# Design review: a minibinder for a bacterial MobA-like protein

The target is a bacterial MobA-like NTP transferase domain-containing protein.

Target sequence: MTDGPIVIVLAAGRGTRFRTSGGDGSKLQADLHGKPVLDHVLAAVERSGLKHHVVRSADSDGMADSIAAGVRATATASGWLILPGDLPLIGEMSLHRVAKALAEQPVVVPTFEGNRGHPVGFARECFDALAALSGEAGAASVVQRYREQGRALLLPLDDPGILTDIDTLDDLQRVRDLLAVAR

Starting binder sequence: MLSKEELERRLRREIKKMLKIMKTKKFKEENSPKDRAYILFFIWVLRLNLKSGDLNFDESIKALKKIFKGSDSSYIKGFLKALEKIKKKQ

The two are predicted to dock like this:
Amino acid sequence: MTDGPIVIVLAAGRGTRFRTSGGDGSKLQADLHGKPVLDHVLAAVERSGLKHHVVRSADSDGMADSIAAGVRATATASGWLILPGDLPLIGEMSLHRVAKALAEQPVVVPTFEGNRGHPVGFARECFDALAALSGEAGAASVVQRYREQGRALLLPLDDPGILTDIDTLDDLQRVRDLLAVAR
Amino acid sequence: MLSKEELERRLRREIKKMLKIMKTKKFKEENSPKDRAYILFFIWVLRLNLKSGDLNFDESIKALKKIFKGSDSSYIKGFLKALEKIKKKQ
């Protein structure tokens, strides 16, 4: 078993935008090519070789609350990759690249064509800040603090899957249409 | 009629132009972060298909129209027109 960071898969959300767009039930359980959206994410994590912890419920529904819950549940980890469960196209090599880059900087933000994506990586020193998060905003304040210190790496990747989250039924259909033309 | 190599060169030039446009403040004000993500994914697919030799302009144009049905973005429409223009030289 490697001593690398653990992937925190965020799966606690209600999927409100998905339901109001006409989606039925949970967006993470929506079918994509014969399996649920969440299962595509979990399969990529499995292929990466990294350990993971899935946050399926938290004390509240906020993104930051889910992150804090996952980090507290894995308090002995050497670091964390925070990965929303709604990125079915995420590549396992992208997970590996972010995990490896934590050896160089305590915060790693992947990018594709200059756009910030997921997962964001956090080294062990970020534990107290992550565990104290609450509310809806995610870990943006922690990332910004480390960026201001010059201690956050923007890591260019060639993976559009780091940007393509599913929020609505339309998003799901767009992913299906894109995959149909890919060769 | 242009050669396959010239058609591909023109497509790569249009992709580069679009990526540059997408970094501008005006583009970002008129197009959501989500639409940017899906345009970038579409461009990534075009590059994949170019590399594999499997690019089909009709299918790519049809897919772009379908993915952005209902979009009023002049930039997406402009990119679509550029692709159609290249296809006419095929």

Every structure and outcome here is a model's prediction, and nothing has been measured.

## Design 1: Y38E

Y38E, in binder helix 3, sharply reduces predicted binding. The tyrosine lies against target T164, D171, R174, V175 and L178 and hydrogen-bonds to the D171 backbone. Glutamate gains a salt bridge to R174 but loses that hydrogen bond and the T164 and V175 contacts. Lost packing and repulsion from D171 probably outweigh the gain. The starting sequence remains the working design.

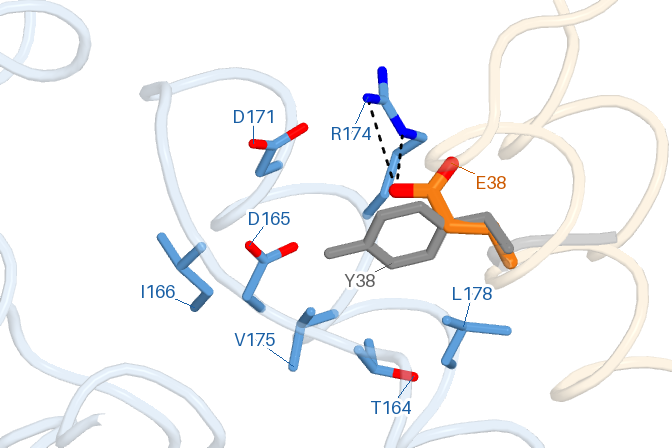
Y38E near target D171, R174 and V175, with the old side chain gray, the new one orange and target residues blue. Each close-up shows one of several predicted models, with close polar atoms joined by dashes; the text goes by what most predictions agree on, which may be fewer bonds.

## Design 2: D54K

Computed binding goes up with D54K, in a binder loop. Both side chains touch target R183, so simple charge pairing does not explain the result. The benefit may be indirect: binder F41 now reaches target L179, and binder L48 meets target A182 and R183. D54K joins the working design.

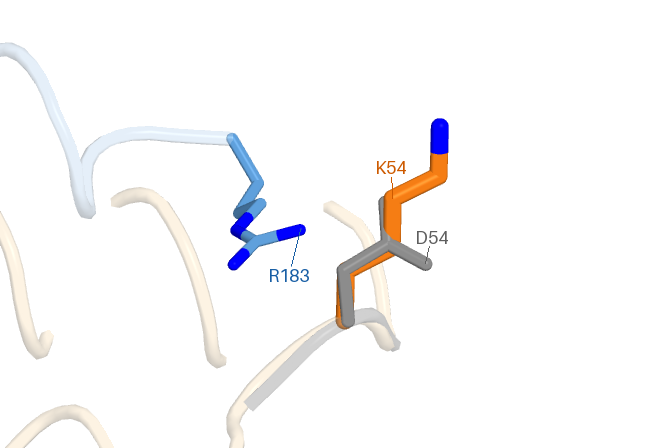
D54K beside target R183.

## Design 3: E59D

E59D, in binder helix 4, is predicted to be neutral. Aspartate keeps the salt bridge to target R183, suggesting that a shorter acid can do the same job. The working design retains E59.

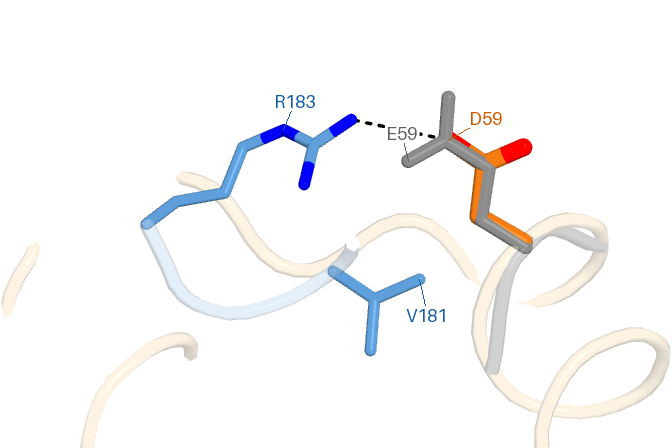
E59D with target V181 and R183.

## Design 4: E59S

With E59S at the same position, predicted binding is reduced. Serine gives up the salt bridge to target R183 and only grazes V181. Since aspartate is tolerated, the negative charge appears to matter more than exact length. E59 stays.

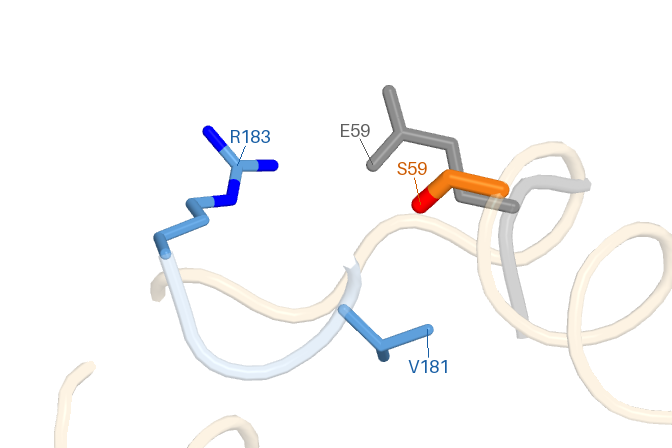
E59S with target V181 and R183.

## Design 5: I67M

The replacement I67M, in binder helix 4, leaves computed binding about level. Methionine preserves the backbone hydrogen bond to target R174 and the packing against R174 and L178, and adds contact with D177. Either hydrophobic side chain seems to fit, and I67 is kept.

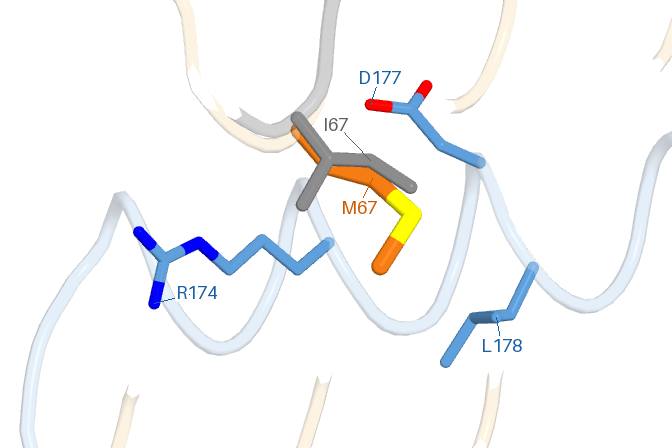
I67M among target R174, D177 and L178.

## Design 6: V45W

V45W, in binder helix 3, is predicted to destabilize the complex. Tryptophan touches target V181 and A182 as valine does, but binder F41 and F42 lose contact with target L179 and L178, respectively. The bulky ring may disturb its neighbors' fit. V45 remains.

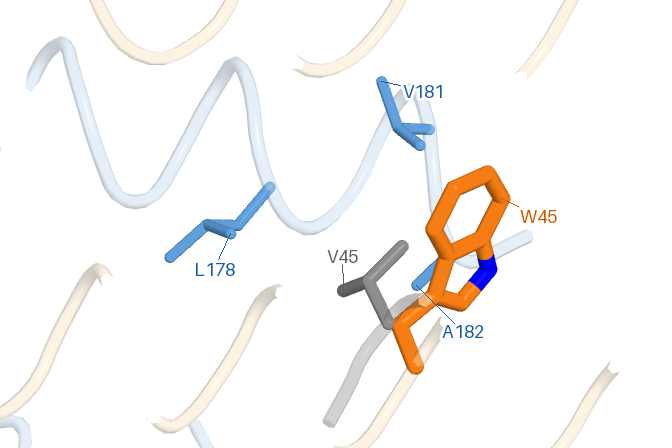
V45W facing target L178, V181 and A182.

## Design 7: K23H

Predicted binding is essentially unchanged by K23H, in binder helix 1. Lysine has no consistent target partner, whereas histidine hydrogen-bonds to the backbone of target E113. Such a bond may do little more than replace one to water. The replacement is not carried forward.

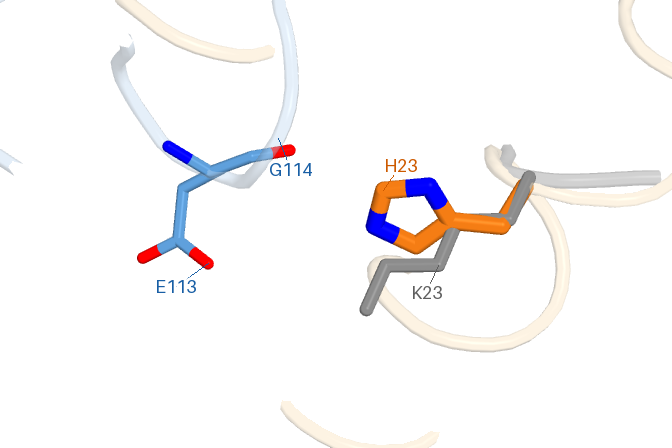
K23H near target E113 and G114.

## Design 8: N49M

N49M, in binder helix 3, makes the design less likely to bind, by the model. Asparagine hydrogen-bonds to the backbone of target V181 and R183 and rests against R183. Methionine lacks the amide and finds no lasting contact, probably loosening the hold on the target's C-terminal end. N49 is retained.

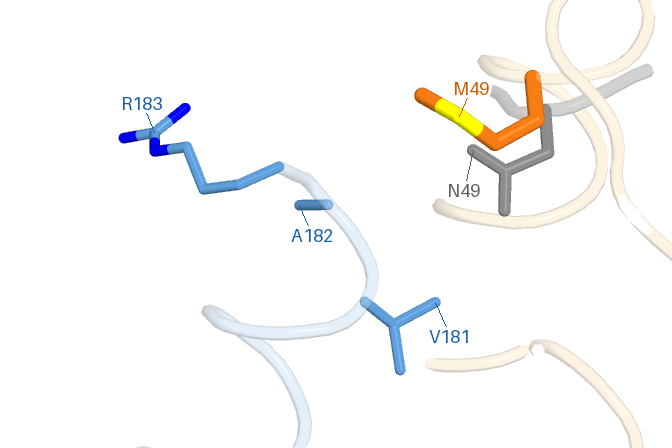
N49M with target V181, A182 and R183.

## Design 9: R47Y

Computed binding goes down with R47Y, in binder helix 3. Arginine's salt bridge to target E113 disappears, and tyrosine makes no persistent contact. Binder R36 pairs with E113 instead, apparently without compensating, while binder K34 loses its salt bridge to target D167. The working design keeps R47.

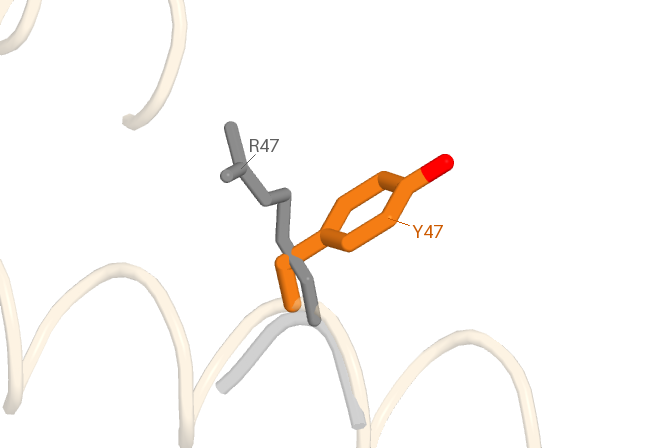
R47Y, with the old binder overlaid on the new pose and no target residue near enough to draw.

## Design 10: Y38E

Y38E, now alongside D54K, is predicted to be deleterious. Glutamate again pairs with target R174 and sits near the like-charged D171, giving up most of the tyrosine's packing. Binder D35 also loses its salt bridge to R174, so the new acid may merely take over an existing partner. The replacement is dropped.

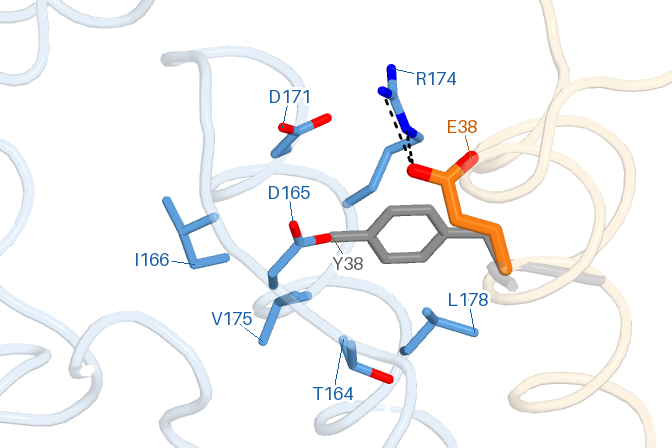
Y38E among target T164, D171, R174 and V175.

## Design 11: L19F

L19F, in binder helix 1, reduces predicted binding. Either residue touches target E113, so the local contact offers no explanation. Binder L40, F41 and L48 lose contact with target N115, L179 and A182, respectively, hinting that the ring shifts the wider interface. L19 stays.

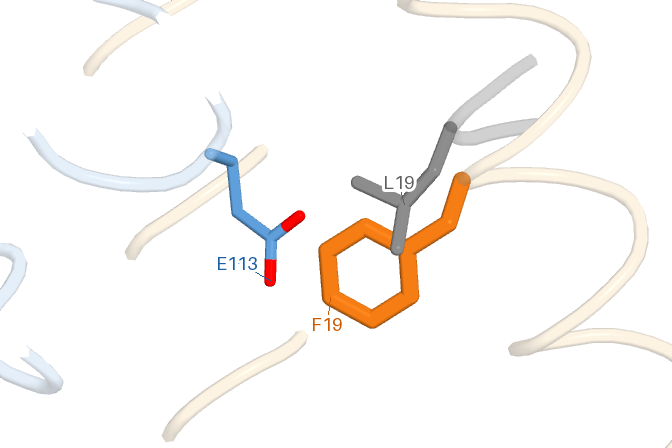
L19F beside target E113.

## Design 12: R47H

With R47H, in binder helix 3, computed binding falls steeply. Histidine, shorter and mostly uncharged, loses the salt bridge to target E113 and finds no regular partner. As with tyrosine, binder L19 also leaves E113. Both results suggest a need for arginine's reach and charge, and R47 remains.

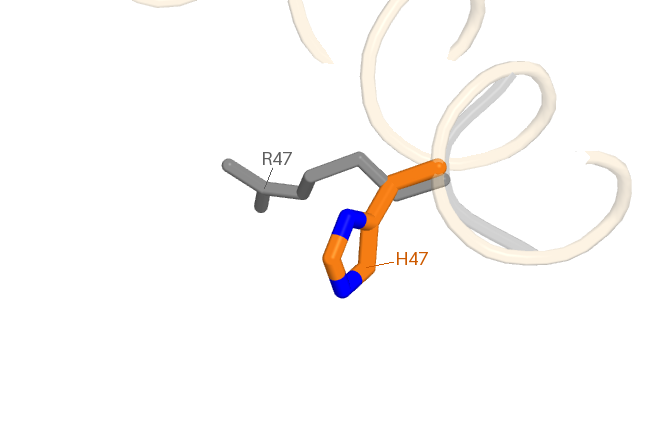
R47H, with the old binder superimposed on the new pose and no target residue within drawing range.

## Design 13: V45L

V45L, in binder helix 3, is predicted to be deleterious. Leucine keeps target V181 and A182 and adds L178, but binder F42 loses L178 and binder F41 loses target L179. The same losses accompany tryptophan, suggesting that even modest extra bulk crowds this site. V45 is kept.

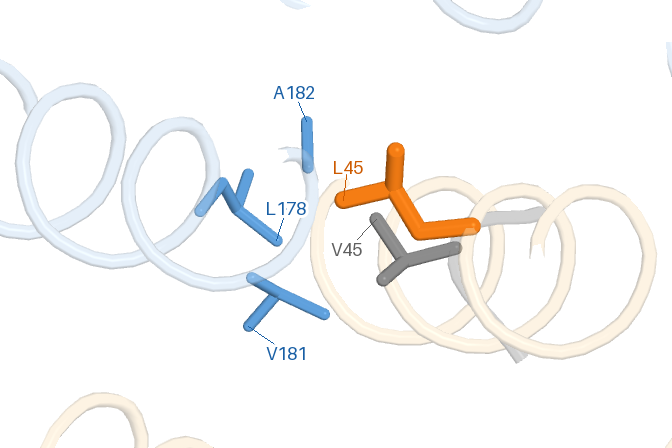
V45L facing target L178, V181 and A182.

## Design 14: Y38F

Y38F, in binder helix 3, improves predicted binding. Phenylalanine stays against target T164, D171, R174 and V175, while giving up L178 and the hydrogen bond to the D171 backbone. Binder F41 gains contact with V175. The ring appears to be what counts, and the hydroxyl may cost more to strip of water than its bond repays. Y38F joins D54K in the working design.

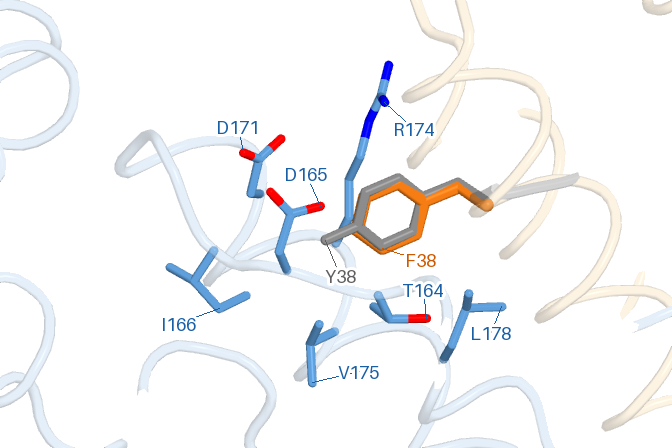
Y38F among target T164, D171, R174 and V175.

## Design 15: F41W

F41W, in binder helix 3, is predicted to destabilize the complex severely. Phenylalanine sits among target L89, P160, V175, L178 and L179. Tryptophan trades V175 and L179 for G161, T164 and a hydrogen bond to the P160 backbone, while binder L48 leaves target A182 and R183. The larger ring probably fits this hydrophobic patch poorly. F41 stays.

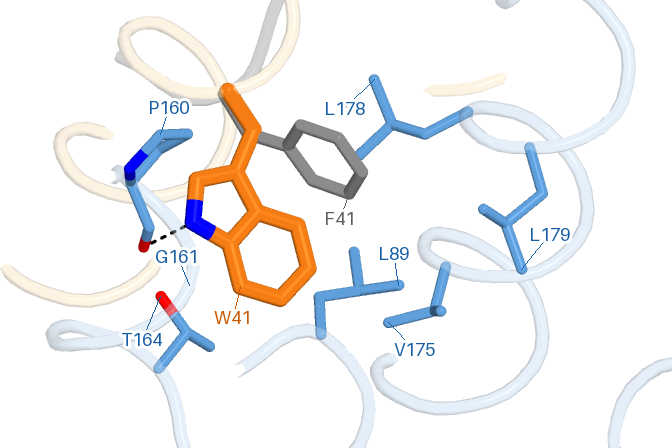
F41W with target L89, P160, V175, L178 and L179.

## Design 16: L40F

By the model, L40F in binder helix 3 makes binding much less likely. Leucine contacts target F112, E113 and N115; phenylalanine keeps only F112 and picks up P160. Binder F38 also loses target D171, and binder F41 loses target V175, suggesting that the rigid ring unsettles the helix's seating. L40 is retained.

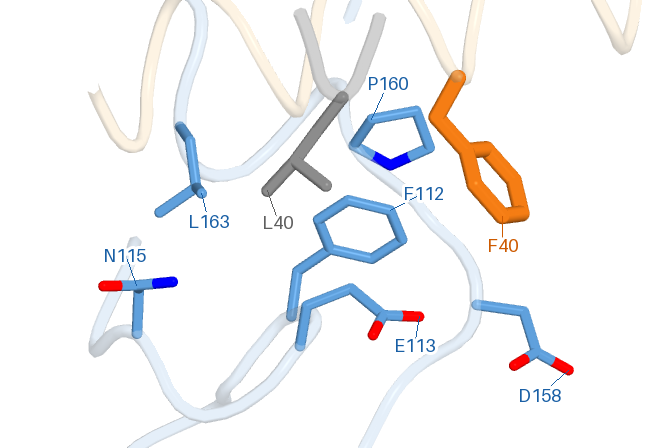
L40F near target F112, E113, N115 and P160.

## Design 17: K66S

K66S, in binder helix 4, is predicted to be neutral. Lysine's packing and salt bridge with target D177 give way to a hydrogen bond to the same residue. Either that bond suffices or the site contributes little. The working design keeps K66.

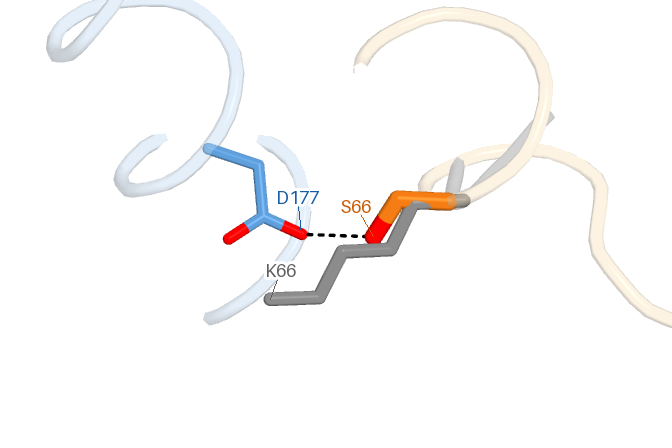
K66S beside target D177.

## The final design and what the target favors

The best design carries D54K and Y38F. Its predicted binding is greatly improved over the start, and the model is confident in its interface.

Final binder sequence: MLSKEELERRLRREIKKMLKIMKTKKFKEENSPKDRAFILFFIWVLRLNLKSGKLNFDESIKALKKIFKGSDSSYIKGFLKALEKIKKKQ

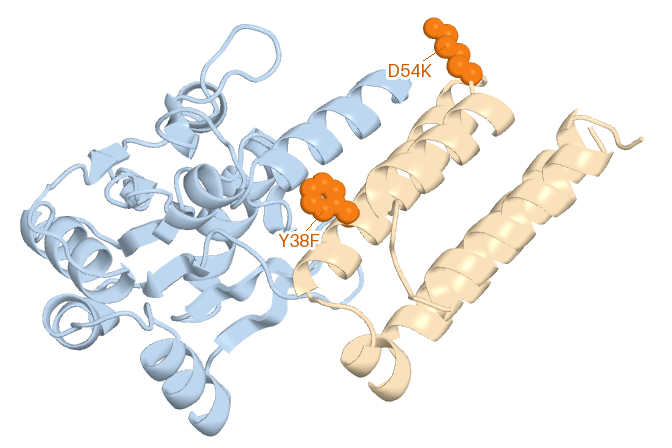
The final complex, with the target pale blue, the binder pale orange and the Y38F and D54K side chains as orange spheres.

The predictions favor a closely fitted hydrophobic face on binder helix 3. Position 38 does best with phenylalanine against target T164, R174 and V175, and poorly with an acid beside D171. Binder F41 covers the patch around target L89, P160 and L178, flanked by binder L40 and V45. Every enlargement tried at 40, 41 or 45 lowers computed binding, so added bulk is best avoided there, as it is at binder L19.

Around this core, the model prefers arginine at 47 for target E113, asparagine at 49 for the target's C-terminal backbone, and an acid at 59 for target R183. Lysine is favored over aspartate at 54, possibly through neighboring packing. Binder positions 23, 66 and 67 tolerate the replacements tried. Binder K34, D35, F42 and W44 also contact the target, but their preferences are untested. Overall, the predictions favor preserving the fit of helix 3 and its polar anchors over adding an isolated hydrogen bond or salt bridge.